Reading nanobody mutations against a cupin domain

The target is a quercetin 2,3-dioxygenase C-terminal cupin domain-containing protein from a marine sediment metagenome: MQPYLEISTDKTGVVTTASAICLQPNRNRSYALFINDSDVVIYLMKGKVAIANRGIRLNASGGSYEINSTNLYKGEVAAIHAGTGNKVLLINEDEAQYL

The starting binder is a nanobody (VHH): QVQLQESGGGLVQAGDSLRLSCAASGRGFSRYGLGWFRQAPGKEREFVAGIGGSGGSTHYADFVKGRFTISRDNVKNTVYLQMNSLKPEDTAVYYCAAGLFGFLRLNSNNYDYWGQGTQVTVSS

In silico complex, binder last:
């Protein structure tokens, strides 16, 4: 079994009513988890621009989306909400680097 | 590429106010997201408040509870933290940090540039 280094990084940040890239492209990505612990629906898009009521819906109070080995996507992810205020989106990203 | 210098720390009594300033040198200040972090002895550095680049979204840690206000002046290349109703538990070194991200980040690992810190001490 070849050894490798796994790196885990907290990418948690703030979603607004304007689309922003919440996860940058990363060719070493092996895993990502998005959790909406806010009181509004958050929408993710695999791409540069998120649009409310489109893409991946994260319901309020625990809605989640996982990028793993079965659906691995290494590009950017954007986020937006159609509610009010600034809302936290929990994000964790793992990388695998073989030694 | 950007250098940050904090000022405005000091010794105050509980209930007092302080205004921290963070002066930035370098071009492109308006594109940086700015954050204030603090670190008490024996504790990890923690997020206090942040303000995004263009568009100026803000976010505050829960312990702030409306006592602190972050703002930025893109003409003076300065970010401020107005700290009201200070408590002894706010005693810490306060750091200004910057990163090139559109999505305001809460973890210190996402910030590329840091000031040297300013001490805030709140006596009871």
């Amino acid at each position: 079994m070849q050894p490798y280094l796994e790196i885990s990084t907290d990418k948690t940040g703030v979603v607004t009513t304007a689309s922003a890239i919440c996860l940058q492209p990363n060719r070493n990505r092996s895993y990502a988890l998005f959790i909406n612990d806010s009181d509004v629906v958050i929408y993710l898009m695999k791409g540069k621009v998120a649009i409310a009521n489109r893409g991946i819906r994260l319901n309020a109070s625990g809605g989640s989306y996982e990028i793993n080995s079965t659906n691995l996507y290494k590009g950017e992810v954007a986020a937006i909400h159609a509610g009010t205020g600034n809302k936290v989106l929990l994000i964790n990203e793992d990388e695998a680097q073989y030694l | 590429q950007v250098q940050l210098q904090e000022s405005g720390g000091g010794l105050v009594q509980a209930g007092d106010s302080l205004r921290l300033s963070c002066a930035a040198s370098g071009r492109g200040f308006s594109r940086y997201g700015l954050g204030w972090f603090r670190q008490a002895p024996g504790k990890e550095r923690e997020f206090v408040a942040g303000i995004g680049g263009s568009g100026g979204s803000t976010h505050y840690a829960d312990f702030v509870k409306g006592r602190f206000t972050i703002s930025r002046d893109n003409v003076k290349n300065t970010v401020y933290l107005q700290m009201n109703s200070l408590k002894p538990e706010d005693t810490a070194v306060y750091y200004c940090a910057a990163g090139l991200f559109g999505f305001l980040r809460l973890n210190s690992n996402n910030y590329d540039y840091w000031g040297q810190g300013t001490q805030v001490t709140v006596s009871s």

Residues are numbered sequentially along each chain, not by an antibody scheme. The target site comprises strand residues S8–D10, G13–V15, A20–L23, V88, L89 and I91, with loop residues K11, T12, T16, Q24 and N86. The binder meets it mainly through CDR3, while in CDR2, T58 makes a backbone hydrogen bond with target N86 and H59 rests against target V14.

Every structure and binding outcome here is computed, not measured. Each round mutates the best design so far, called the parent, and is compared with it.

1. Would I regret ordering L104V? Not really; predicted binding is essentially unchanged. In CDR3, L104 lies against target V14 and shares a backbone hydrogen bond with it. Valine, smaller but still aliphatic, does both too. Elsewhere, binder H59 and L100 gain hydrogen bonds while binder F103 loses some packing. The parent stays.

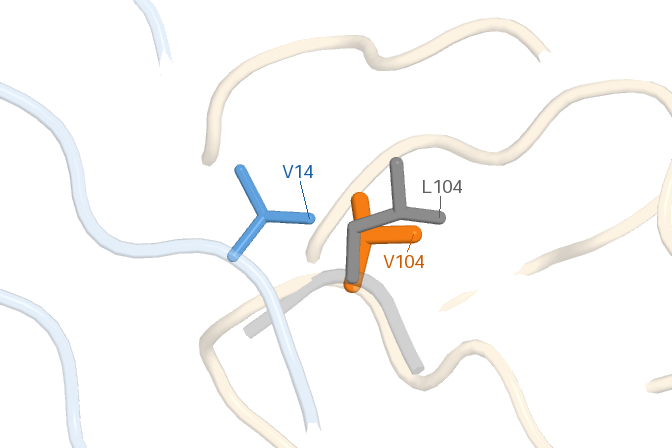
L104V beside target V14, with the old side chain gray, the new one orange and target residues blue, as in all close-ups. The close-ups each come from a single predicted structure, whose polar contacts are dashed; only those that persist from model to model count as bonds in the text.

2. Is R105L predicted to bind more tightly than the parent? No, more weakly. Arginine, also in CDR3, leans on target K11 and hydrogen-bonds to the backbone of target K11 and C22. Leucine keeps the nonpolar contact, but its side chain cannot donate hydrogen bonds, which probably explains the loss.

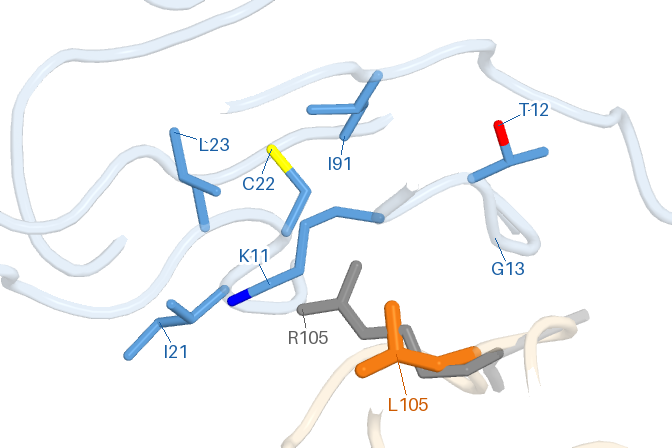
R105L near target K11, I21 and C22.

3. R105N would impair recognition of the target: true? True, and severely so in the prediction. The variant has no reliable placement on the target. Asparagine can donate hydrogen bonds, but may be too short to reach the backbone groups that arginine does.

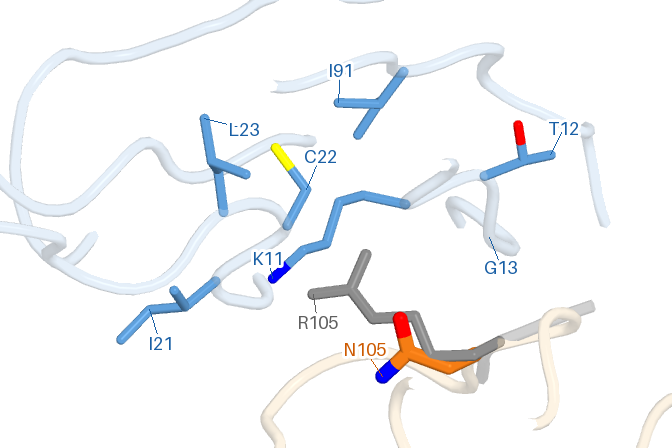
R105N near target K11, G13 and C22.

4. Does R105P make the modelled association less stable? Yes, it does. Proline only grazes target T12 and G13, arginine's hydrogen bonds are gone, and binder F103 loses target I21. A short ring with no donor seems a poor substitute, so arginine stays.

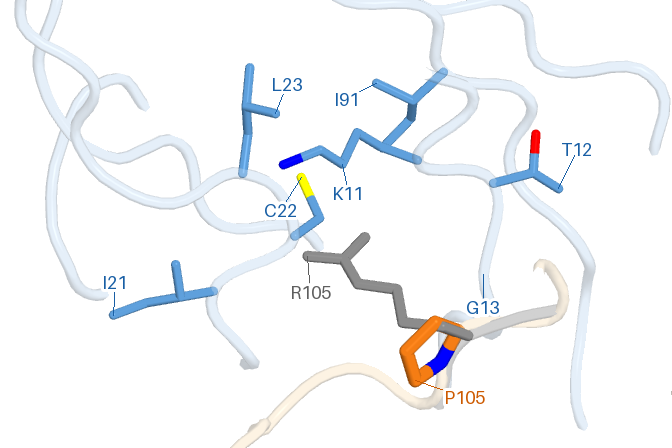
R105P near target T12, G13 and C22.

5. Does F103A/R105S/N107S strengthen or weaken the predicted complex? It weakens it. F103 fills a largely hydrophobic patch of target G13, V14, V15, I21, C22, L89 and I91, whereas alanine merely brushes I21. S105 bonds to the target T12 backbone, and S107 to the target D10 and T12 backbones. The pose shifts, bringing binder F101 onto target I21, Q24 and P25. Losing the ring plausibly hurts, but the three mutations cannot be separated.

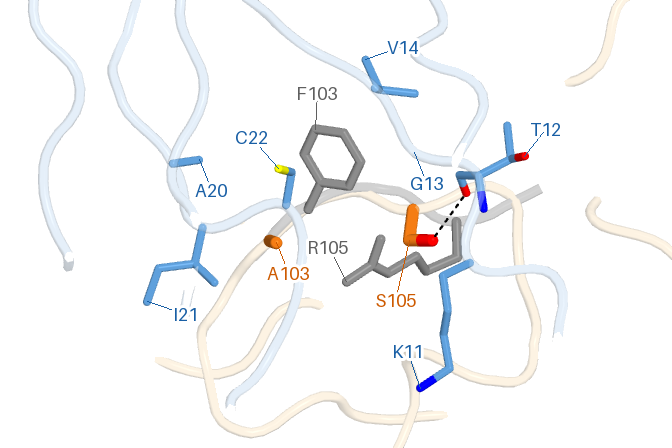
F103A and R105S near target G13, V14, I21 and C22.

6. Would you expect G102A to give a stronger or weaker binder? Neither; it is predicted to be comparable. This CDR3 glycine skims target A20, and alanine makes no lasting contact. The methyl group appears tolerated but idle, and the parent stays.

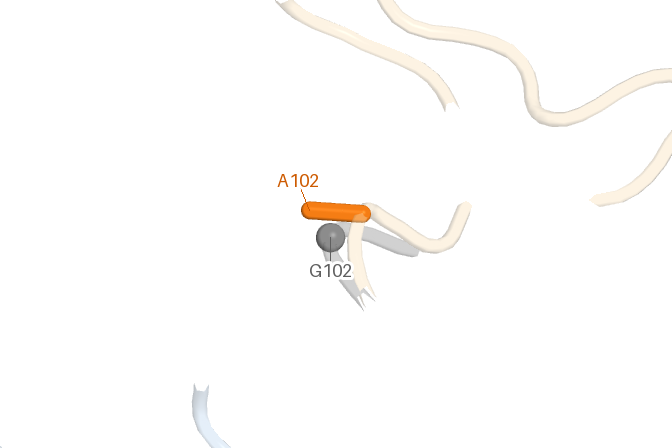
G102A, with no target residue close enough to draw.

7. Is L106Y an order I would regret? Probably; predicted binding gets much worse. L106, in CDR3, pairs its backbone with target T12 and nestles against target T12 and V88. With tyrosine, no dependable complex emerges. Its larger, polar-tipped ring may not fit where leucine sits.

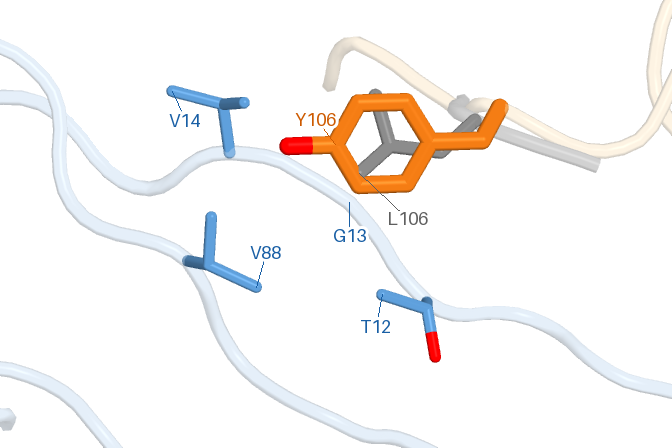
L106Y near target T12, V14 and V88.

8. Does N107D bind more tightly than the parent in the model? No, it is far weaker. In CDR3, N107 touches and hydrogen-bonds to target D10, while the variant finds no convincing position. Aspartate removes the amide donor and would put a negative charge beside another, likely causing repulsion.

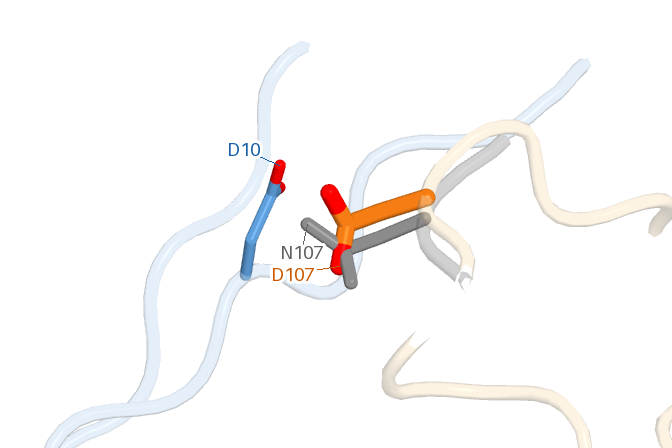
N107D beside target D10.

9. Is it true that L104Y would impair recognition? It is; predicted recognition suffers greatly. Leucine's packing and backbone pairing with target V14 give way to an uncertain placement. Since valine is tolerated, the trouble could be tyrosine's bulk or its hydroxyl.

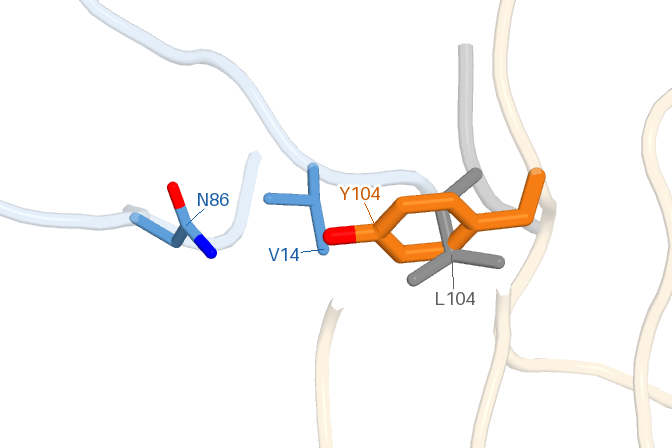
L104Y near target V14 and N86.

10. Does L104F make the association less stable? Yes, much less, by prediction. Again the binder has no trustworthy placement to replace its pairing with target V14. Phenylalanine lacks the hydroxyl, so the aromatic ring itself is the likelier problem. The starting design remains the parent.

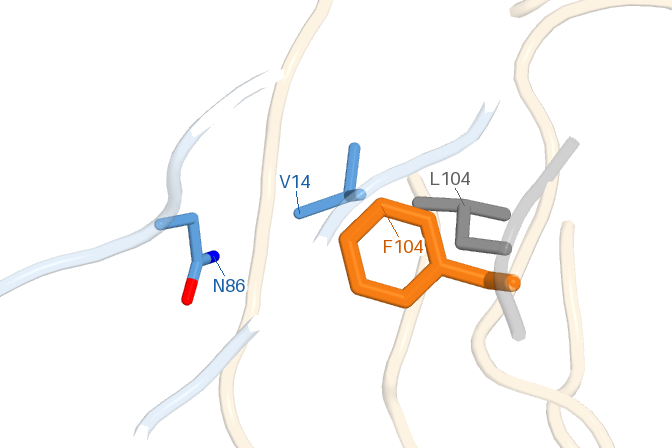
L104F near target V14 and N86.

11. Does R105Y strengthen or weaken the complex? It strengthens it in the prediction. Tyrosine gives up arginine's bond to the target K11 backbone, but keeps the bond to the C22 backbone and lies against both residues. Binder N110 also gains contact with K11, and binder F103 trades target L89 for A20. Unlike leucine, asparagine, proline or serine, tyrosine seems to combine reach, a donor and a broad packing face. R105Y is carried forward.

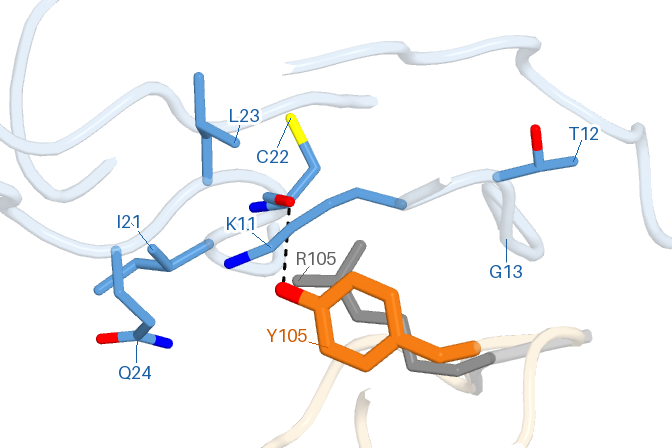
R105Y near target K11, C22 and L23.

12. Is L104S a stronger or weaker binder than this new parent? Far weaker, as modelled. Serine keeps both the backbone bond and the contact with target V14, so the contacts alone do not explain the drop. A small polar group may shield that hydrophobic surface less well than leucine or valine.

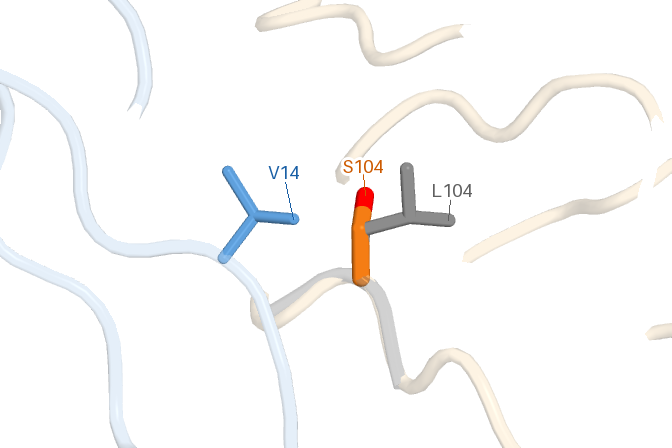
L104S beside target V14.

13. Would I regret ordering G102D? No, it improves predicted binding. Aspartate only skims target A20, as glycine does, and binder F103 loses its own contact with A20. These contacts do not account for the gain. An effect of charge or loop shape is possible, given that alanine makes little difference. G102D joins the parent.

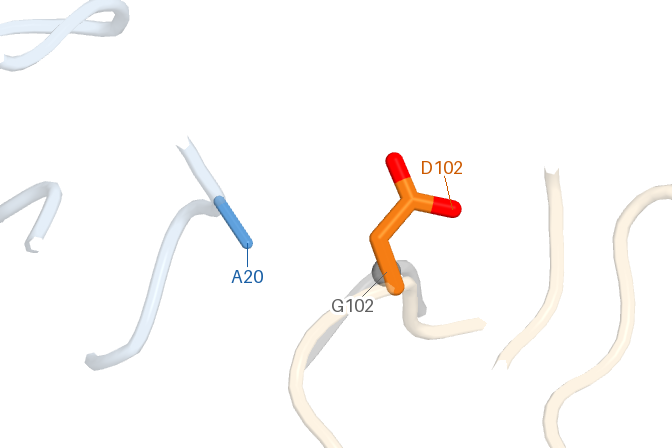
G102D beside target A20.

14. Is F103D/L104P/Y105N expected to bind more tightly than the parent? No, far more weakly, and its position on the target is unresolved. Aspartate would bring charge to the hydrophobic patch, proline lacks the backbone NH for pairing with target V14, and asparagine removes the ring lying against target K11. Any of these could contribute.

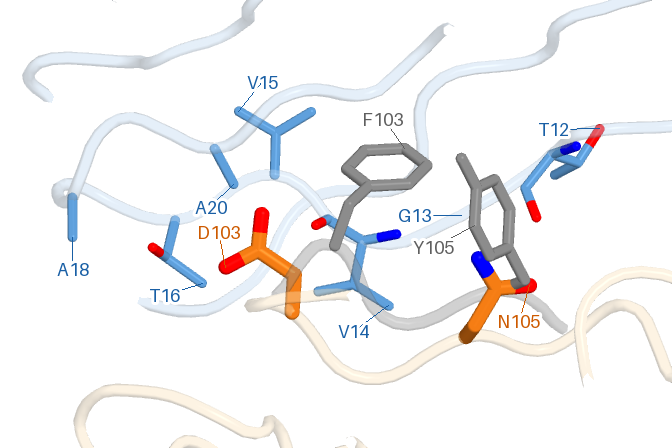
F103D and Y105N, with the variant laid onto the earlier design's pose, near target G13, V14 and V15.

15. N110F would impair recognition: true? True, according to the prediction. N110, in CDR3, bonds to the target D10 backbone and touches target K11. Phenylalanine lies against target T9 and K11 but loses that bond. Binder N107 also shifts its bond to the D10 backbone, and binder L106 loses target V88. The added nonpolar surface apparently does not compensate, so the parent stays.

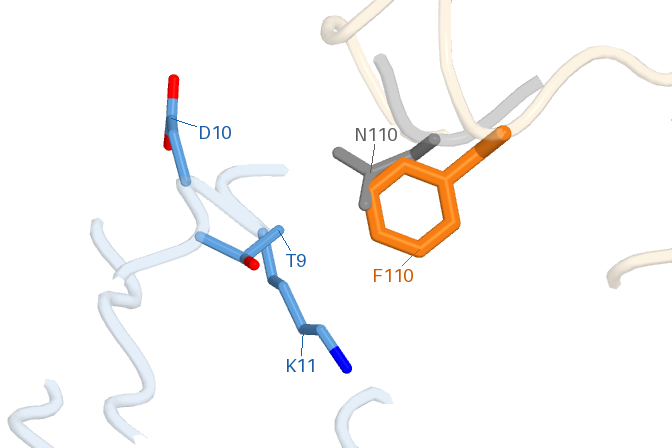
N110F near target T9, D10 and K11.

16. Does G53P make the association less stable? No, computed stability is about the same. Neither glycine nor proline at this CDR2 position keeps contact with the target, which may be why the stiffer backbone matters little. The mutation is not kept.

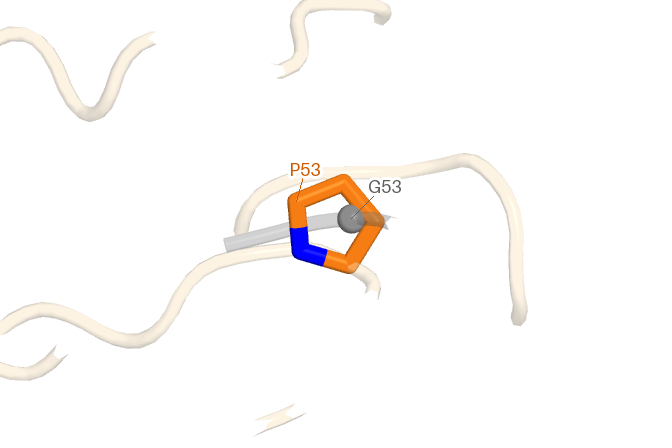
G53P, with no target residue close enough to draw.

17. Does G52N/S108P/N109E strengthen or weaken the modelled complex? It strengthens it. Position 52 in CDR2 and position 108 in CDR3 have no lasting target contact before or after. E109 newly reaches target T9, and binder N107 now bonds to the backbone of target D10. The added contact or a proline-stiffened loop might help, but no mutation can be credited alone. All three are kept.

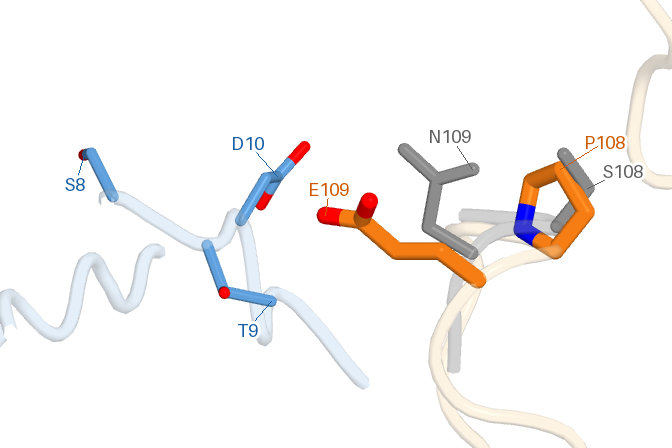
N109E and S108P near target S8, T9 and D10.

The best design carries G52N/G102D/R105Y/S108P/N109E. It is predicted to bind far better than the start, with a confidently modelled interface: QVQLQESGGGLVQAGDSLRLSCAASGRGFSRYGLGWFRQAPGKEREFVAGINGSGGSTHYADFVKGRFTISRDNVKNTVYLQMNSLKPEDTAVYYCAAGLFDFLYLNPENYDYWGQGTQVTVSS

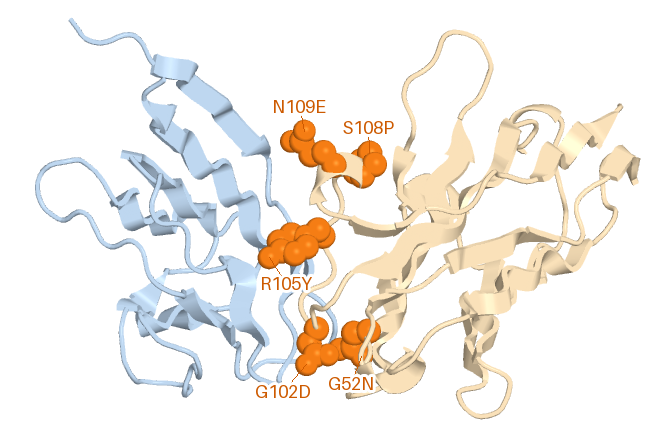
The whole final complex, with the target pale blue, the binder pale orange and side chains that differ from the start as orange spheres.

What does this target want from a binder? The predictions favor a CDR3 whose positions 104 and 106 pair backbones with target V14 and T12, supported by CDR2 residues T58 and H59. They favor aliphatic side chains at those two CDR3 positions: leucine or valine at 104, and leucine at 106. At 105 they favor a long side chain that can bond to the target C22 backbone, with tyrosine ahead of arginine. F103 covers the hydrophobic patch and looks worth keeping, though it is never mutated alone. Binder N107 and N110 supply neutral hydrogen bonds to target D10. Aspartate at 102 is favored for unclear reasons, and G52N/S108P/N109E only as a set.

The predictions argue against aromatic rings or serine at 104, short or purely nonpolar side chains at 105, tyrosine at 106, aspartate at 107 and phenylalanine at 110.